Antibody Fv mutations against an Asp23/Gls24 family protein

The target is an Asp23/Gls24 family envelope stress response protein from Actinomycetes.

Target sequence: MTETNSGPAPVAAPGDPALRRVHVVVDLQAPPDGAAGGLEAVAEAVAAQLPWPRLPAMTDSASRDAAVVAADDSRSLEVVLLLEARTEEEAEEEAVSVVREALEGAGLSPESASPSQVVVRDAYLP

Starting Fv, with VH and VL each numbered sequentially: VH: QVQLVQSGAEVKKPGASVKVSCKASGYGLKGSVIHWVRQAPGQGLEWMGYIALRNGETKYNEKFKGKATMTSDTSASTAYMELSSLRSDDTAVYYCARARYDDDAANYWGQGTTVTVSS VL: DIVMTQSPSTLSASVGDRVTITCKASQSISNYLAWYQQKPGKAPKLLISDAKLLKSGVPSRFSGSGSGTEFTLTISSLQPDDFATYFCQQYYSIPPTFGQGTKLEIK

Modelled complex:
């Protein structure tokens, strides 16, 4: 996401699709089986498993490189997604679904990796 | 894991220039935006501008246009800020701070560079 | 420029207290609000972004709330390490602006 204009972004009307930024924090209990290189390697593995066809707004390298980042606490991943959704609730649900798919694809069980925070950023009106 | 290391303190006379560096290391730096923030003695924080490391794009607080010039060396993961025509009221600690996006909060801060301008 | 006003300017509290700091924006900033902690001689540390997103490595006793023009930082059980000055910051529009700070003193 390279948008540099910070002007007011109005909240999208309910029922209208809008592009939303969703921040998901994933708490990790144990490293995945076979993971080497620590939390950064886990972040890369999860990013590789993101369902990019479900994320059509994330086509540039900057968005993809920043999508999954290992947190400094050595215990969590920070995931940032750009999703089109009609409501904040829909965006949250889709974001959690996307993240859980990627975690499973990276070999992380629900017991070892779980979303703990989901925050939706403002949506732009169409 | 992400670190921003700034150049050391500077003492300058009025009318001089100073160039402060901010070297970034760690995961995921290609998309980073480096903000510059100043804090005069006993004062709050004041945003000066940013530079995007991906493409060198800059945005300045209007207050600091003509005073500050922000540049970068992407291959060295280093941002620079040059302050020209220094005056005593430019005495401050200057921080660089990294954000993932230009519309995001800065999640990593350098240690600060003290610039003192005195006769 | 959007003016960010914090209250109180100084707060004295004891270990174990619940502490609340308020930040008001001069116009709506949606949830584009961050909270920082700064100790003497140190750089600010990001605690919370997007009004309520707790950053990694920040103790869970910190929480944020609010949207629009009024925002609150809460420390549920004050610890000795929490002695610091706290700043809010909006990043809704350029220039991003900071509140004047709240100095938290531990009795």
């Amino acid at each position: 996401m390279t948008e540099t204009n910070s002007g007011p972004a109005p909240v999208a009307a309910p029922g209208d699709p809008a592009l939303r930024r969703v921040h998901v924090v994933v708490d990790l209990q144990a490293p995945p089986d076979g993971a080497a290189g620590g939390l950064e390697a886990v972040a890369e593995a999860v990013a590789a498993q993101l369902p990019w066809p479900r994320l059509p707004a994330m086509t540039d390298s900057a968005s993809r490189d920043a999508a999954v980042v290992a947190a400094d606490d050595s215990r969590s991943l920070e995931v940032v997604l750009l999703l089109e959704a009609r409501t904040e609730e829909e965006a949250e649900e889709e974001a959690v679904s996307v993240v859980r798919e990627a975690l499973e694809g990276a070999g992380l069980s629900p017991e070892s990796a779980s979303p703990s925070q989901v925050v939706v950023r403002d949506a732009y009106l169409p | 894991q992400v670190q921003l290391v700034q150049s050391g303190a500077e003492v300058k006379k009025p009318g001089a220039s100073v160039k402060v560096s901010c070297k970034a290391s760690g995961y995921g730096l290609k998309g980073s935006v480096i903000h510059w923030v100043r804090q005069a003695p006993g004062q709050g924080l004041e945003w000066m501008g940013y530079i995007a490391l991906r493409n060198g794009e800059t945005k300045y607080n209007e207050k600091f246009k003509g005073k500050a010039t922000m540049t970068s060396d992407t291959s060295a993961s280093t941002a620079y800020m040059e302050l020209s025509s220094l005056r005593s009221d430019d005495t401050a600690v200057y921080y660089c701070a990294r954000a993932r996006y230009d519309d995001d909060a800065a999640n990593y801060w350098g240690q600060g560079t003290t610039v003192t301008v005195s006769s | 420029d959007i003016v960010m006003t914090q209250s109180p300017s100084t707060l004295s509290a004891s270990v174990g207290d619940r502490v609340t700091i308020t930040c008001k924006a001069s116009q709506s900033i949606s949830n584009y609000l961050a909270w920082y902690q700064q100790k003497p001689g140190k750089a600010p540390k990001l605690l919370i972004s997007d009004a309520k997103l707790l950053k990694s490595g920040v103790p869970s006793r910190f929480s944020g709330s609010g949207s629009g023009t009024e925002f609150t930082l809460t420390i549920s059980s004050l610890q000795p390490d929490d002695f610091a000055t706290y700043f809010c910051q909006q990043y809704y529009s350029i220039p991003p602006t900071f509140g004047q700070g709240t100095k938290l003193e531990i009795k």

All structures and binding effects described here are computed predictions, not measurements.

1. VH Y101W, in CDR-H3, comes out ahead of the starting design in the prediction. The tyrosine rests against target R21 and A66. Tryptophan keeps both and also reaches target S63 and V80, so the larger ring probably covers more of this patch between helix and strands. VL S30 loses its hydrogen bond to target D122, but the mutant still becomes the baseline.

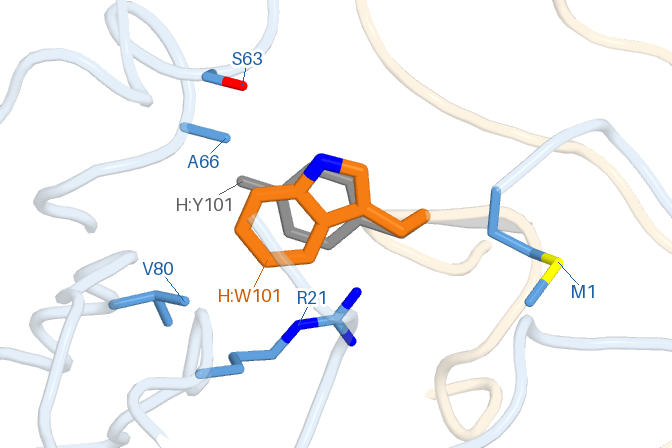
VH Y101W, with the old side chain in gray, the new one in orange, and target R21, S63, A66 and V80 in blue. These views use one predicted model apiece and draw its polar contacts as dashes; only those that persist from model to model count as bonds in the text.

2. VL Y32W in CDR-L1 and VL K55R in CDR-L2 together move the prediction ahead of the baseline. Tryptophan lies against target R121 as tyrosine does, but gives up a hydrogen bond to the backbone of target D122. Arginine preserves lysine's salt bridge to target E78. A broader ring or a guanidinium group may fit the same partner better, though the contacts don't show which matters. Both mutations carry forward.

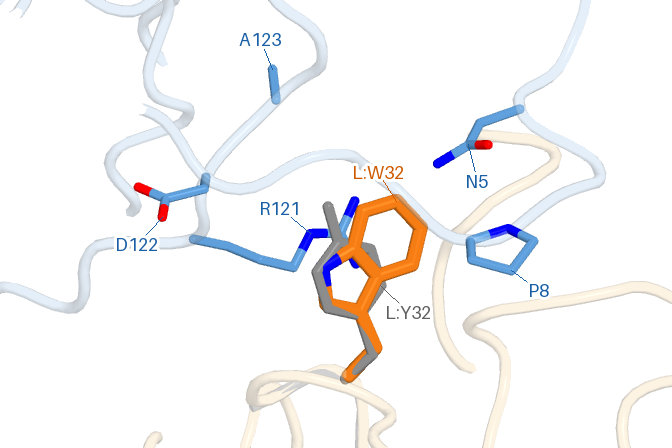
VL Y32W beside target N5, P8, R121 and D122.

3. Combining VH R54K, VH R100G and VL D50R puts the mutant far behind in the prediction. It has no reliable docked arrangement, so only the old contacts offer clues. VH R54 in CDR-H2 just grazes target S61 and A62, VH R100 in CDR-H3 leans on target A66 and V69, and VL D50 in CDR-L2 forms a salt bridge with target R121. Glycine removes a packing side chain, and the charge reversal would set arginine against arginine. Either could be responsible.

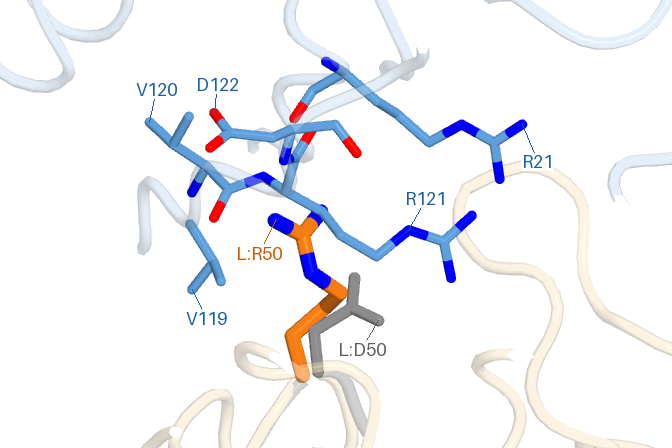
VL D50R overlaid on the baseline pose, near target R21, V119 and R121.

4. With VH Y108F, VL L53G and VL L54F, the prediction falls far behind the baseline. Before mutation, VH Y108 in CDR-H3 contacts target D72. In CDR-L2, VL L53 sits across the target's strand residues H23, Q117 and V119, while VL L54 makes a backbone hydrogen bond to target Q117. The mutant cannot be placed with confidence. Losing the VL L53 side chain is a plausible cause, but that mutation is not tested alone.

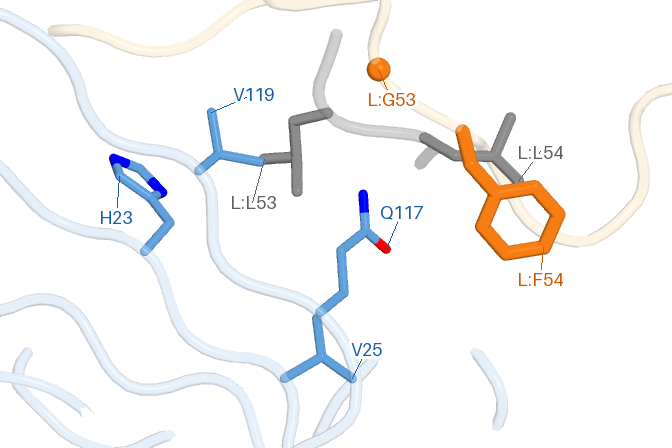
VL L53G and L54F with target H23, V25, Q117 and V119.

5. VH K30T, W101E and D103W come out about level with the baseline in the prediction. In CDR-H1, threonine touches target A62, where lysine has no steady partner. VH E101 trades tryptophan's packing on target R21, A66 and V80 for a salt bridge to R21. VH W103 keeps the backbone hydrogen bond to target R121 but loses aspartate's salt bridges to R21 and R121. VH R100 also gains contact with target V80. Gains and losses may cancel, and none of these mutations is kept.

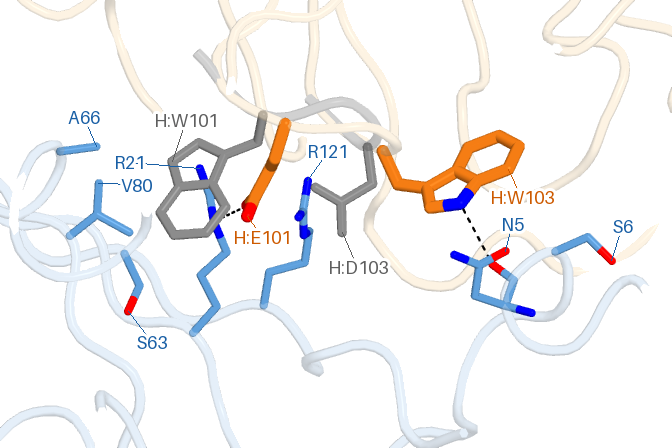
VH D103W and W101E among target R21, A66, V80 and R121.

6. VH D102Q, in CDR-H3, leaves the prediction essentially unchanged. Aspartate has no lasting target contact, and glutamine only brushes the target's N-terminal loop at T4, N5 and S6. Elsewhere, VH K30 meets target D65 and VH R100 hydrogen-bonds to the backbone of target A66, without evident benefit. This position looks peripheral, and the baseline keeps aspartate.

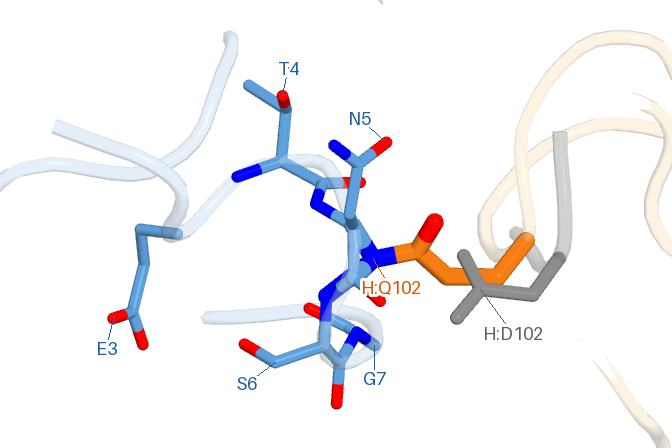
VH D102Q near the target stretch from E3 to G7.

7. For VL S93R, in CDR-L3, the prediction is roughly a tie with the baseline. Serine has no steady partner, whereas arginine hydrogen-bonds to the backbone of target S6, and neighboring VL I94 settles against target N5. This loop may be too flexible for such contacts to add much. The mutation is not retained.

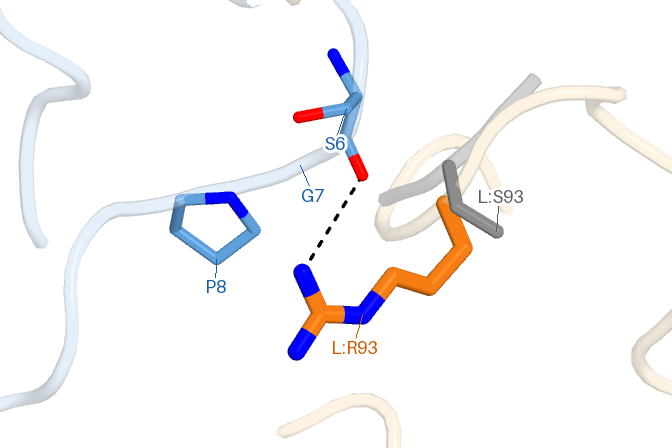
VL S93R alongside target S6, G7 and P8.

8. The mutant carrying VL K52W, R55S and I94L lands far behind in the prediction. In the baseline, VL K52 in CDR-L2 lies against target V119, VL R55 pairs with target E78, and VL I94 in CDR-L3 skims target S6. No trustworthy binding mode emerges afterward. Serine cannot replace the salt bridge, and tryptophan may crowd the target strand, so the CDR-L2 mutations are the likelier suspects.

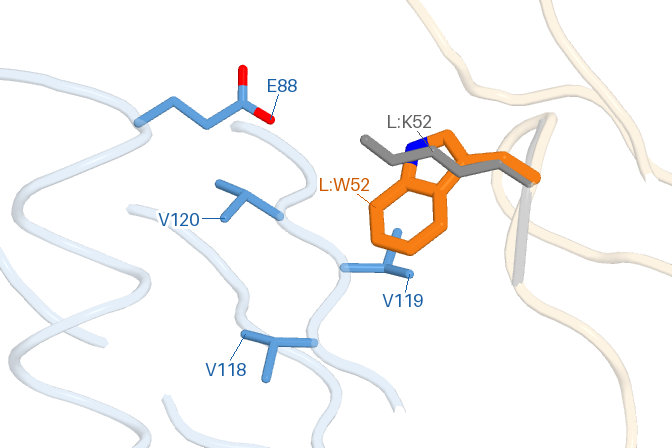
VL K52W superimposed on the baseline pose, with target E88, V118, V119 and V120.

9. VL Y91D, in CDR-L3, comes out neither ahead nor behind in the prediction. Tyrosine hardly reaches target R121, while aspartate forms a salt bridge with it. However, the pose shifts and VH D103 loses its own bridge to that arginine, gaining a backbone hydrogen bond to target R21. VH K30 also picks up target D65. The new acid seems to substitute for an existing partner, and the baseline stands.

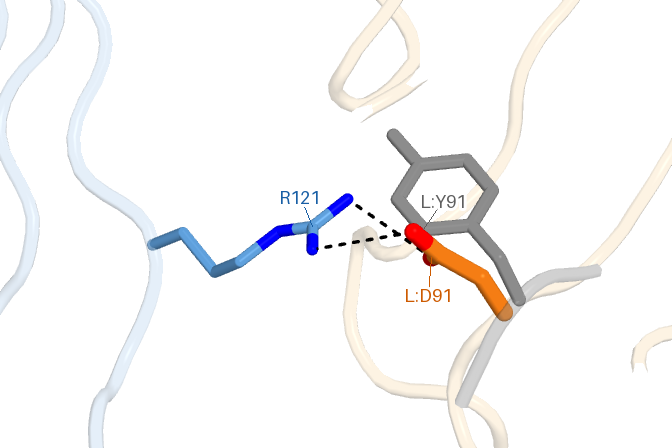
VL Y91D next to target R121.

10. VH Y108L, VL L53K and VL L54N send the prediction far behind the baseline. The docking becomes too uncertain to tell what survives of VH Y108's contact with target D72, VL L53's packing on target H23, Q117 and V119, or VL L54's backbone bond to target Q117. Lysine would put a charge on a partly nonpolar surface. That fits a need for hydrophobic packing at VL 53, as in mutant 4, but both mutants also remove the VH Y108 hydroxyl and alter VL 54.

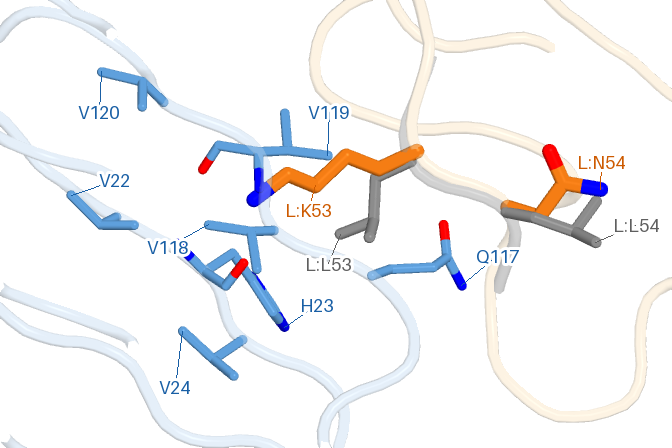
VL L53K and L54N laid over the baseline pose, facing target H23, Q117 and V119.

11. Introducing VH Y27K, VL L54S and VL I94Y keeps the prediction about even with the baseline. In CDR-H1, VH Y27 contacts target E40 and V69 and hydrogen-bonds to the backbone of target A70, while lysine merely grazes E40. VL Y94 makes fuller contact than isoleucine, covering target S6 and G7. VL S54 retains the bond to target Q117, as a backbone interaction can. Elsewhere, VH Q1 meets target D72 and VL D50 loses its packing against target R121. These changes may offset one another, and none carries forward.

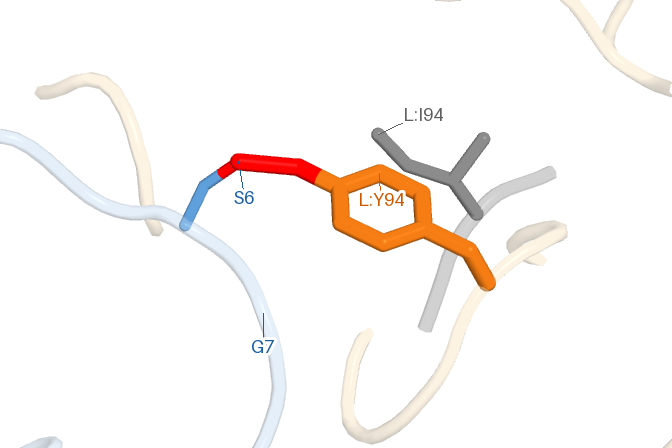
VL I94Y by target S6 and G7.

12. VH V33S, W101L and D104E come out ahead in the prediction. VH 33, in CDR-H1, has no steady target contact with either side chain. Leucine keeps target A66 but releases R21 and V80. Glutamate, one methylene longer than aspartate, switches the salt bridge from target R121 to R21 and also lies against R21. The smaller leucine may make room for it, although no mutation is isolated. Despite VH R100 now sitting near the like-charged target R21, this mutant becomes the baseline.

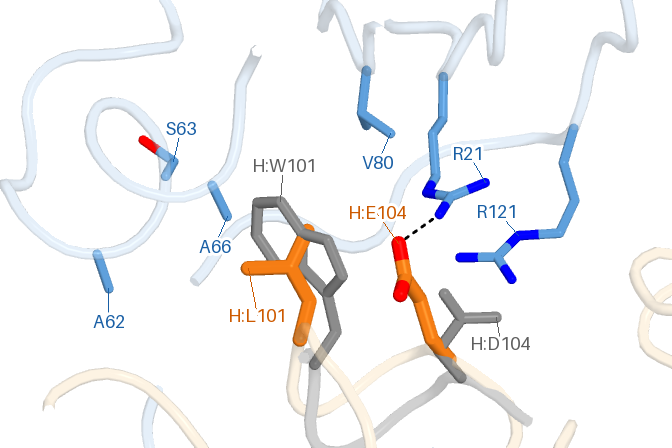
VH W101L and D104E with target R21, A66, V80 and R121.

13. VH E57N, VH E104A and VL W32Y leave the mutant far behind the new baseline in the prediction. VH 57, in CDR-H2, has no steady partner before or after. Alanine loses both the packing and the salt bridge with target R21. Tyrosine still rests on target R121 and regains its hydrogen bond to the backbone of target D122. The pose shifts, and VH D103 loses its backbone bond to target R121. Removing glutamate is the most plausible cause, though the other mutations may contribute.

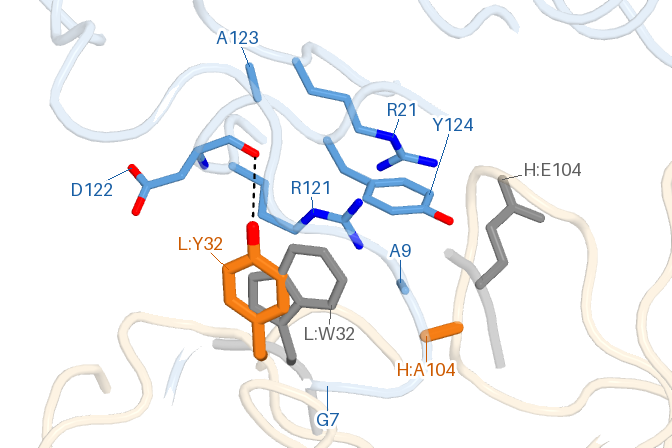
VL W32Y and VH E104A near target R21, R121 and D122.

14. Pairing VH R100H with VL W32Y comes out behind in the prediction. Histidine keeps contact with target V69 and avoids the close like charge at target R21, but loses target A66 and the salt bridge to target E78. Tyrosine stays on target R121 and adds T4. As the pose shifts, VL Y92 gains contact with target G7 and a hydrogen bond to the backbone of target A9. These loop contacts apparently cannot make up for the lost arginine, tryptophan or both, so the baseline stays.

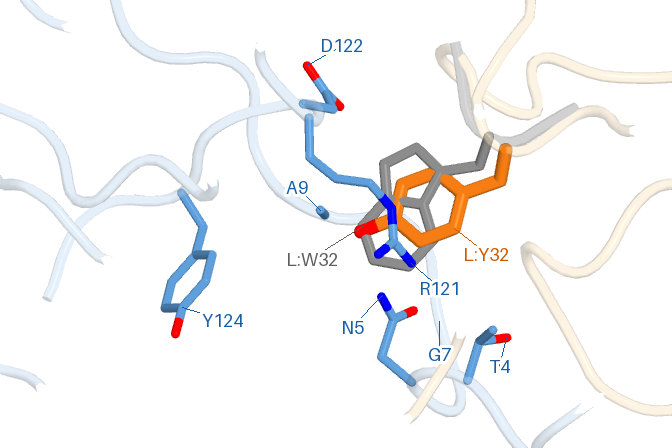
VL W32Y with target T4, G7, A9 and R121.

The best design overall is mutant 12, which is predicted to be far ahead of the start, with moderate confidence in its modelled interface. Relative to the start, it carries VH V33S, Y101L and D104E, plus VL Y32W and K55R.

Final sequence: VH: QVQLVQSGAEVKKPGASVKVSCKASGYGLKGSSIHWVRQAPGQGLEWMGYIALRNGETKYNEKFKGKATMTSDTSASTAYMELSSLRSDDTAVYYCARARLDDEAANYWGQGTTVTVSS VL: DIVMTQSPSTLSASVGDRVTITCKASQSISNWLAWYQQKPGKAPKLLISDAKLLRSGVPSRFSGSGSGTEFTLTISSLQPDDFATYFCQQYYSIPPTFGQGTKLEIK

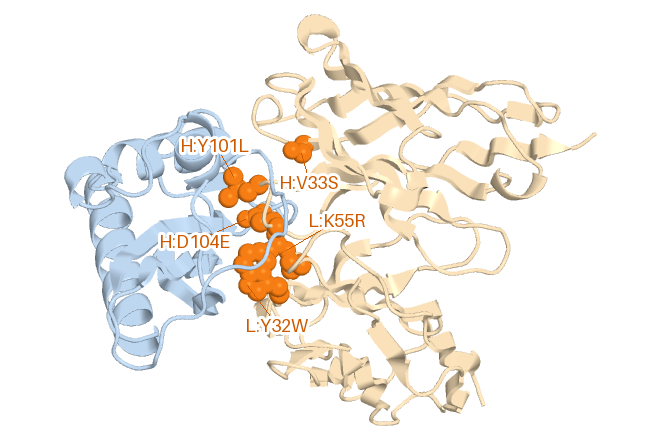
The whole final complex, with the target in pale blue, the binder in pale orange and side chains that differ from the start as orange spheres.

The predictions favor acidic side chains around target R21 and R121, supplied by VH D103, VH E104 and VL D50, with an aromatic ring at VL 32 against R121. Target E78 takes basic partners, VL R55 and VH R100. Packing comes from VL K52 and L53 along the target strands, VH Y108 at target D72, VH Y27 and R100 at target V69, and a hydrophobic VH 101 at target A66. At VH 101, tryptophan is favored over tyrosine, and leucine does well alongside VH E104 and S33.

The predictions disfavor combinations that remove or reverse the charge at VH 104 or VL 50, shorten the basic residues facing target E78, or replace VL L53 with glycine or lysine, though each warning rests on several mutations made together. Extra contacts with the target's N-terminal loop, or another acid at VL 91, bring no clear predicted gain.